Q: The target is a DNA-binding protein from Hyphomicrobiales, and the sequence used may be just one domain of it. The binder is an 82-residue minibinder.
Target sequence: MKIQAEPPIDLVWGAAEIGKEINRKPRQTFHMLESGLLPARKVGNQWVAERGKLRAFFLGDGEQAA
Starting binder sequence: SGDSPEARWLRRQIARVERVIHRILRRLVRLKAQYEEAAANGQDRLARRFRRRFKRVMRRFDRVADIFDRLYERLKRALARQ

Predicted starting complex, target first:
Amino acid sequence: MKIQAEPPIDLVWGAAEIGKEINRKPRQTFHMLESGLLPARKVGNQWVAERGKLRAFFLGDGEQAA
Amino acid sequence: SGDSPEARWLRRQIARVERVIHRILRRLVRLKAQYEEAAANGQDRLARRFRRRFKRVMRRFDRVADIFDRLYERLKRALARQ
């Protein structure tokens, strides 16, 4: 059995940076974060998300929908 | 307080659009969960249907969010002119 190596954990810190990763404007991103839609957690006063999970969230298509 | 008629009207429009945004986001959260459940259960056809619907509703969210942003920027300008 070949287990695919885990990619390095690659965190995106902050709502603005998360918005850039998903190609969405800051206010739109805040709405999505507050709703619990995005695969992100609040750590202290900042939102944090794994880049890979953000990409997978859009079910293989995320950023082009802009 | 000092809201102009334009600012009061804009606040009302923003509140209306924000309610729509919240409704759409709740639907997106539910569609994502339904997709994940179907995928975990091996229900490929059902999962693909939820995926397509999720994408359609996401585009609606993007359009409504743009409207919200434009209204909000108009409100900021109206308040700065006071």
Which part of the target does the binder face, and how does it begin?

A: The site combines helical target residues R27, Q28, H31, M32, S35, F57 and F58 with loop residues R24, K25, L37, L59, G60, D61 and E63. It is a greasy surface with a positively charged edge at R24, K25 and R27, and an acidic patch at D61 and E63. The binder lays two helices on it. From helix 1, I21 and L25 cover H31, with L25 also reaching M32 and S35; L28 and V29 cover L37, and K32 lies on F57. From helix 2, F54 meets F57, M58 sits between M32 and F58, F61 touches Q28 and M32, and A65 rests on Q28. D62 forms a salt bridge with R24 and a hydrogen bond with Q28. Further along, F68 covers R27 and H31, Y72 lies on R27, and D69 and E73 pair with R27, while K76 brings a like charge near it. The structures are computer predictions, and the verdicts on binding are scores derived from them, not laboratory measurements.

Q: Start with M58S, in the middle of helix 2. How does this variant compare with the parent sequence?

A: It is predicted to weaken binding by a large margin, so the parent sequence stays. M58 fills the space between the target's M32 and F58, whereas the model of the serine variant is too uncertain to read contacts from. A likely reason is that serine is too small and polar to replace methionine on this greasy surface.

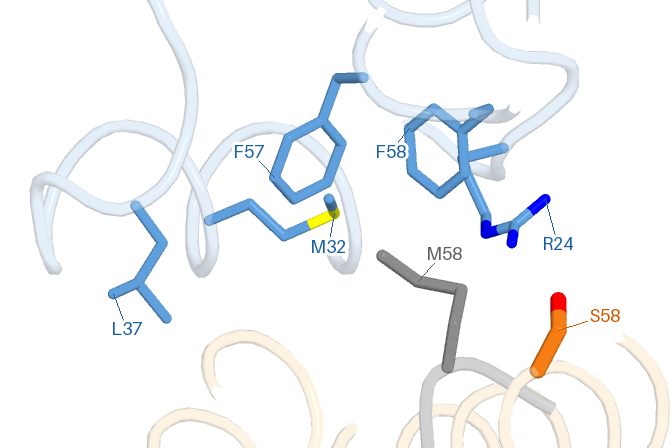
M58S on the binder, with the old side chain in gray, the new one in orange and target residues R24, M32, L37, F57 and F58 in blue. Here and below, any dashes link polar atoms that lie close in one sampled model; the text counts only contacts that most of the models share.

Q: What about L28E/M58Q, which pairs a helix 1 substitution with another at position 58?

A: This variant is also far inferior by the score, and the parent sequence is kept. Before the change, L28 covers the target's L37 and M58 covers M32 and F58; afterwards, the predicted pose is not reliable enough to assign contacts. Both substitutions put polar groups against hydrophobic target residues, which probably costs binding, but the pair does not show how much each contributes.

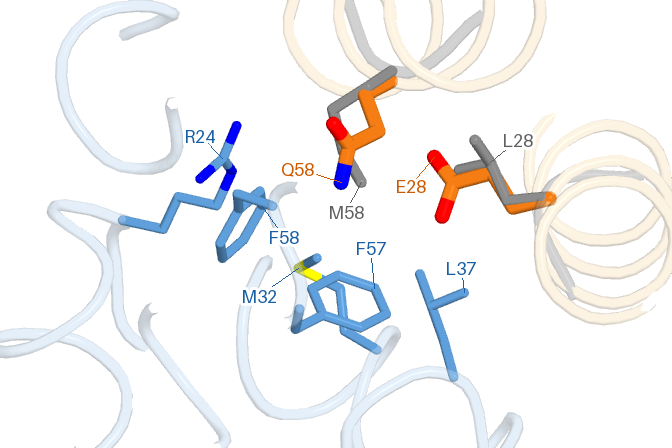
L28E/M58Q laid onto the earlier design's pose, near target residues R24, M32, L37, F57 and F58.

Q: Next is Y35H/D44H, with one substitution towards the end of helix 1 and the other near the start of helix 2.

A: The variant comes out ahead in the prediction and becomes the new parent sequence. The contacts do not say why: neither position holds a lasting contact with the target before or after the change. The two arrive together, so the gain cannot be assigned to either histidine.

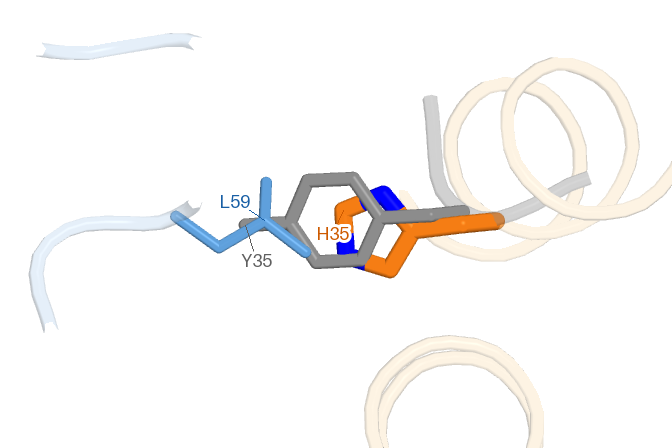
Y35H on helix 1 of the binder, with target residue L59.

Q: With both histidines in the parent sequence, how does Q43N fare in the loop between the helices?

A: It is predicted to weaken binding, and it is not carried forward. Residue 43 makes no lasting contact with the target as glutamine or as asparagine, so the interface offers no explanation.

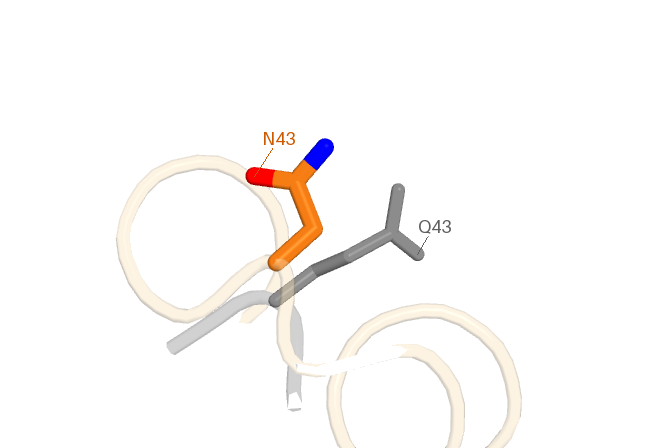
Q43N in the binder's loop, where no target residue is close enough to be drawn.

Q: Consider E18D/A65R, which shortens an acidic side chain on helix 1 and puts arginine in place of alanine on helix 2.

A: The score puts this variant far behind, so the parent sequence is unchanged. In the parent, E18 only grazes the target's H31, while the small A65 lies against Q28. The variant's pose is too uncertain to show what replaces those contacts. Arginine is bulky and positively charged, which may suit a spot near R24 and K25 poorly, though E18D could also play a part.

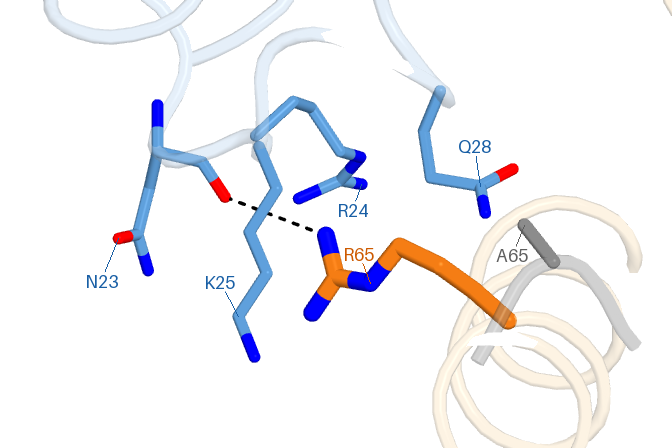
A65R on helix 2 of the binder, near target residues N23, R24, K25 and Q28.

Q: And F54M, on the first half of helix 2?

A: This one is inferior by the score and is set aside. F54 rests on the target's F57, and M54 has no lasting contact there. Methionine is hydrophobic too, so the loss may reflect the missing aromatic ring opposite F57.

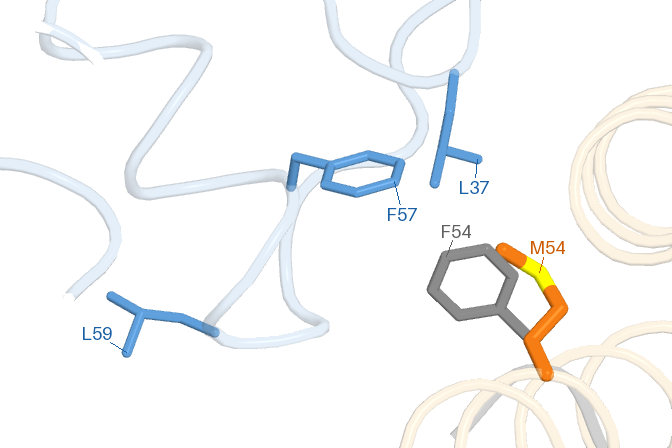
F54M on the binder, with target residues L37, F57 and L59.

Q: Y72H changes a residue towards the far end of helix 2. What does the prediction say?

A: It is predicted to strengthen binding by a large margin, and H72 joins the parent sequence. Histidine still lies against the target's R27, as tyrosine did. Elsewhere, F61 now touches Q28 and D62 forms a hydrogen bond with it, neither of which appears in the previous parent's model. Those contacts may account for part of the gain, but how the substitution brings them about is unclear.

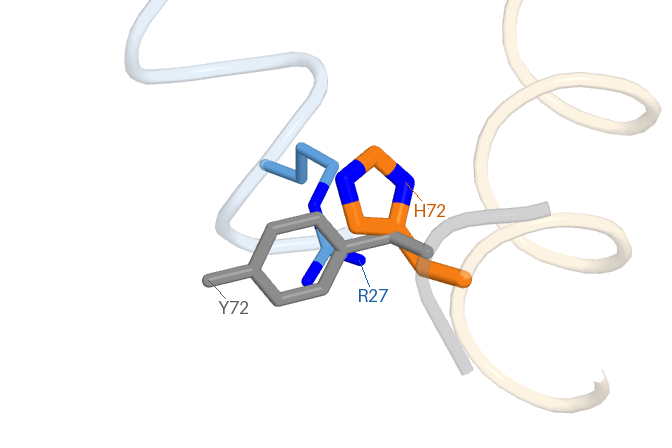
Y72H on helix 2 of the binder, beside target residue R27.

Q: Now that the parent sequence carries H72, does F54M behave differently?

A: It still comes out behind, and F54 is retained. This time M54 does touch the target's F57. The side chains of K32 and R51 also gain hydrogen bonds to the backbone of L37 and F57 respectively, and K32 packs against L37. Against that, D62 loses its hydrogen bond to Q28. The result again fits a preference for an aromatic side chain facing F57.

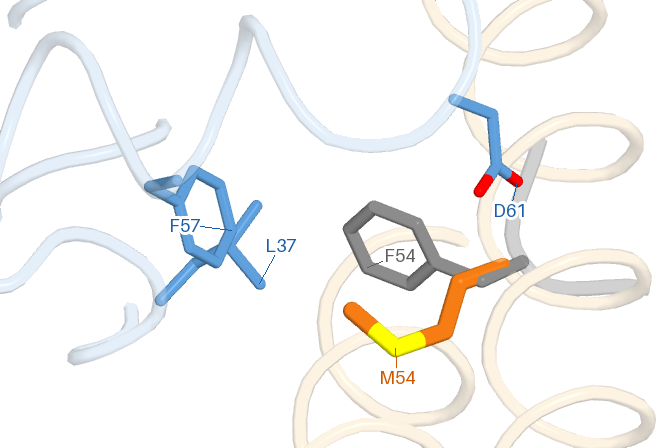
F54M in the binder carrying H72, with target residues L37, F57 and D61.

Q: What about R51L/D66Q, two substitutions on helix 2?

A: The variant is predicted to weaken binding, so neither substitution is kept. L51 settles against the target's G60, where R51 only brushes it. D66 lies at the edge of contact with K25, while Q66 has a similarly marginal contact with Q28. Losing a negative charge near K25 is a plausible cost, but the paired change leaves that unproven.

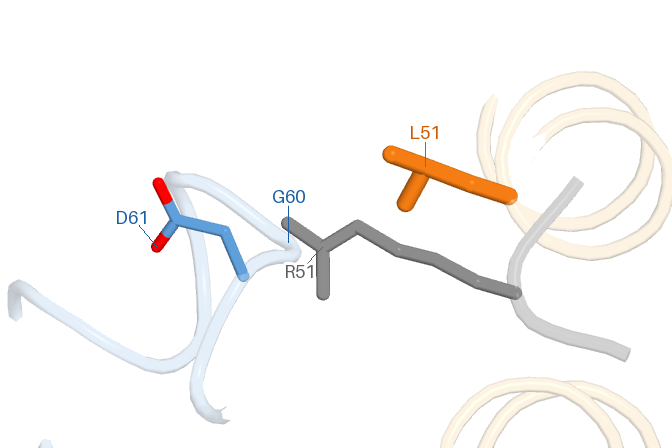
R51L on helix 2 of the binder, near target residues G60 and D61.

Q: D62E keeps the acidic group and lengthens the side chain. Does the parent sequence tolerate it?

A: No: the variant is far inferior by the score, and D62 stays. Aspartate forms a salt bridge with the target's R24 and a hydrogen bond with Q28. Glutamate still lies against R24 but makes neither of those interactions, and a new hydrogen bond from D69 to Q28 does not make up the difference. The shorter acid seems to suit this spot better, even though the charge is the same.

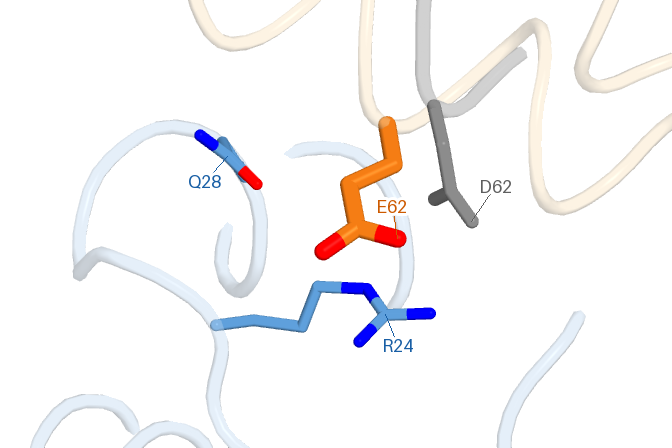
D62E on helix 2 of the binder, with target residues R24 and Q28.

Q: Next comes L25P/F68H, one substitution on each helix.

A: It is predicted to weaken binding by a wide margin and goes no further. L25 covers the target's H31, M32 and S35, but P25 keeps only S35. F68 covers R27 and H31, and H68 merely grazes them. E18 also loses a hydrogen bond to H31. Proline tends to disrupt helices, which may be a large part of the problem, but the weaker contact at position 68 could matter as well.

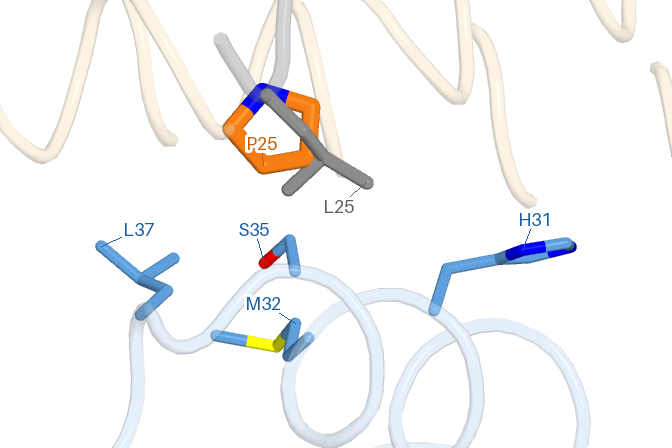
L25P on helix 1 of the binder, near target residues H31, M32, S35 and L37.

Q: And R59Y, also on helix 2?

A: The score barely separates this variant from the parent sequence, which is retained. Neither R59 nor Y59 holds a lasting contact with the target, consistent with a position that matters little to the interface.

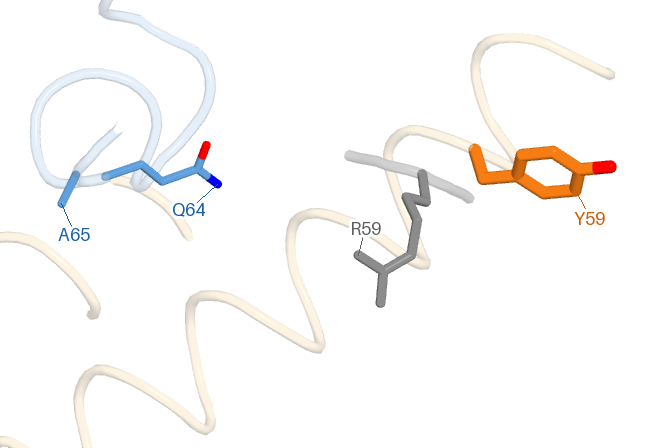
R59Y on helix 2 of the binder, with target residues Q64 and A65.

Q: L28Q places a neutral polar side chain at a helix 1 position. How does it do on its own?

A: It falls far behind in the prediction, and L28 remains. Q28 on the binder still touches the target's L37, so contact alone is not enough. Its polar group is probably a poor match for a leucine. D62 also loses its hydrogen bond to the target's own Q28.

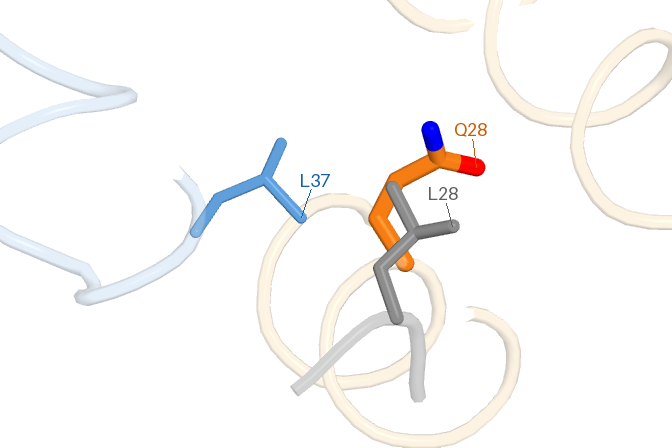
L28Q on helix 1 of the binder, beside target residue L37.

Q: What happens with V29K/F61H, which changes both helices?

A: The variant is inferior by the score, leaving the parent sequence as it is. V29 packs on the target's L37; K29 touches G36 and L37, and its side chain adds a hydrogen bond to the backbone of S35. H61 keeps the contact with M32 but gives up the one with Q28. A charged lysine beside L37 may cost more than its new bond returns, though the effect of H61 is not separated out.

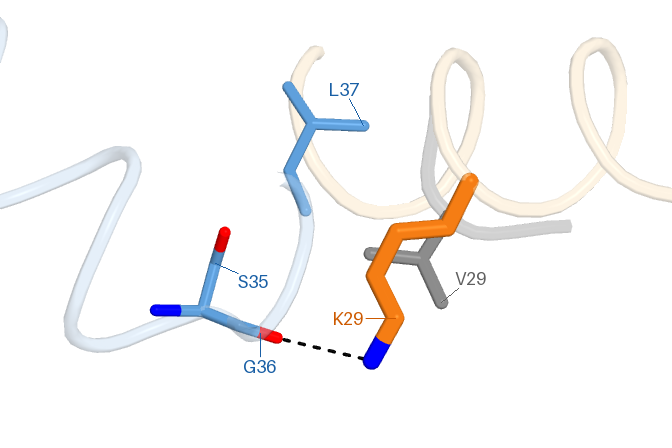
V29K on helix 1 of the binder, near target residues S35, G36 and L37.

Q: Position 51 comes up again, this time as R51M alone.

A: This variant is superior by the score and becomes the parent sequence. R51 only skims the target's G60, while M51 packs against both L59 and G60. Around it, H35 touches G60, and its side chain forms a hydrogen bond to the backbone of D61; K32's side chain does the same with the backbone of F57. A hydrophobic side chain plausibly suits L59 better than a charged one.

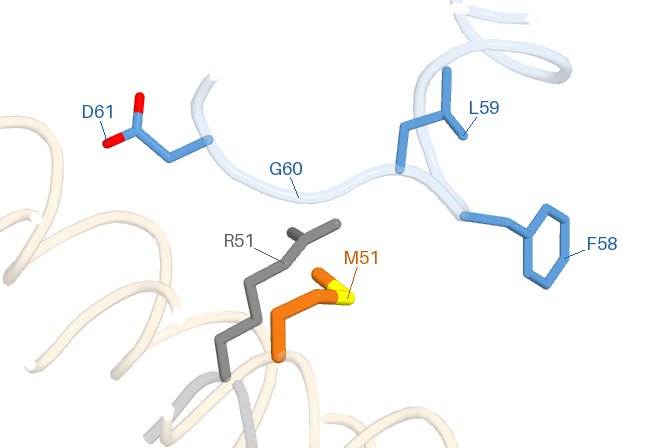
R51M on helix 2 of the binder, with target residues F58, L59, G60 and D61.

Q: With M51 in place, what does F61N do in the middle of helix 2?

A: It makes next to no difference to predicted binding, and the parent sequence stands. F61 packs on the target's Q28 and M32, whereas N61 hardly reaches them. E18, F54 and M58 pick up contacts with H31, L37 and R24, while H44 loses its hydrogen bond to D61, M51 its contact with L59, and K55 its salt bridge with E63. These gains and losses may roughly cancel.

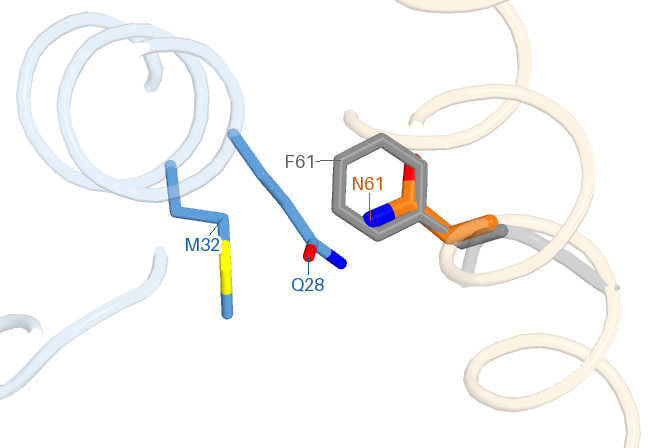
F61N on helix 2 of the binder, near target residues Q28 and M32.

Q: A65G trims a small side chain further still. Is that noticeable?

A: Hardly: the variant scores about level with the parent sequence, which is kept. A65 packs on the target's Q28, and G65 only skims it, while H35 gains a contact with D61. The alanine methyl group appears to add little here.

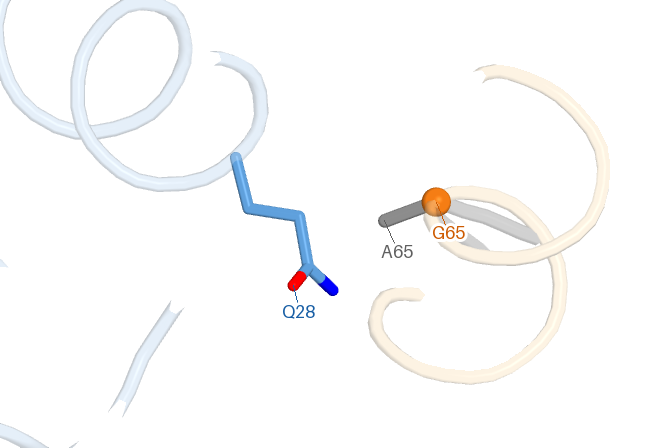
A65G on helix 2 of the binder, beside target residue Q28.

Q: How about F61Y/H72W, which puts two larger aromatic side chains on helix 2?

A: Predicted binding is essentially unchanged, so the parent sequence is not replaced. Y61 keeps the contacts with the target's Q28 and M32, and its side chain adds a hydrogen bond to the backbone of Q28. W72 still covers R27. E73 regains a salt bridge with R27, but K76 again brings a like charge close to it, which may offset some of the benefit.

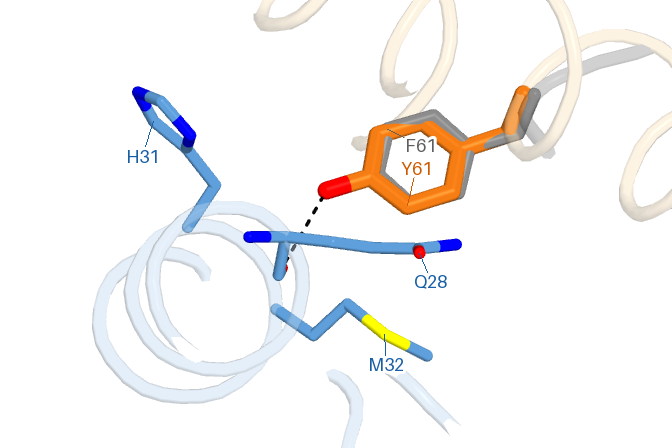
F61Y on helix 2 of the binder, with target residues Q28, H31 and M32.

Q: Which design is the overall best, and what does it carry?

A: It is the variant with Y35H/D44H, Y72H and R51M, predicted to bind far more strongly than the starting design.
Final binder sequence: SGDSPEARWLRRQIARVERVIHRILRRLVRLKAQHEEAAANGQHRLARRFMRRFKRVMRRFDRVADIFDRLHERLKRALARQ

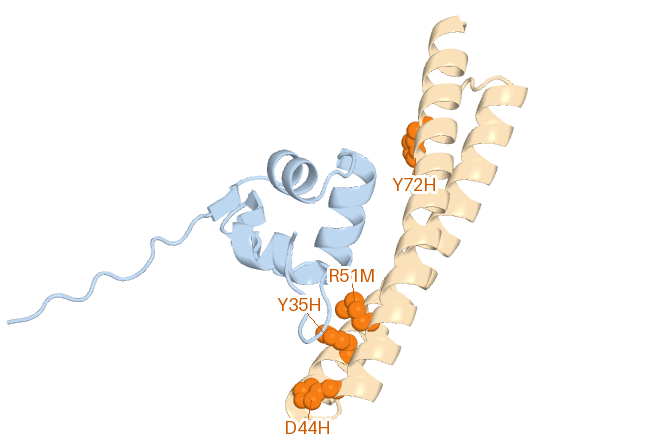
The whole final complex, with the target in pale blue, the binder in pale orange and the side chains that differ from the start as orange spheres.

Q: So what does this target want from a binder?

A: The predictions favor a hydrophobic core. L28 should stay greasy against the target's L37, since glutamine there is costly even alone. M58 suits M32 and F58, where serine fails, and F54 should stay aromatic against F57, as methionine falls behind twice. L25 and V29 also line this surface, but their replacements are tested only in pairs, so the case for them is less certain.

Charge matters at the edge. D62 is the clearest need: an aspartate that pairs with R24 and bonds to Q28, with glutamate a poor substitute. D69 pairs with R27 but is never varied. Near D61 and E63, H35, H44 and K55 make suitable polar or charged contacts in the final model, though the histidines' early gain remains unexplained.

At position 51, methionine is favored over arginine beside L59 and G60. At position 72, histidine is favored over tyrosine against R27, and tryptophan looks comparable when paired with F61Y. Position 61 is more forgiving, accepting asparagine alone. Position 65 needs only a small side chain, and arginine there is a risk, though it is tested only alongside E18D.

The things to avoid are polar groups facing L37, M32 or F58, extra positive charge near R24, K25 and R27, and proline within a helix that carries the interface. Residues without target contacts still deserve care, as Q43N shows.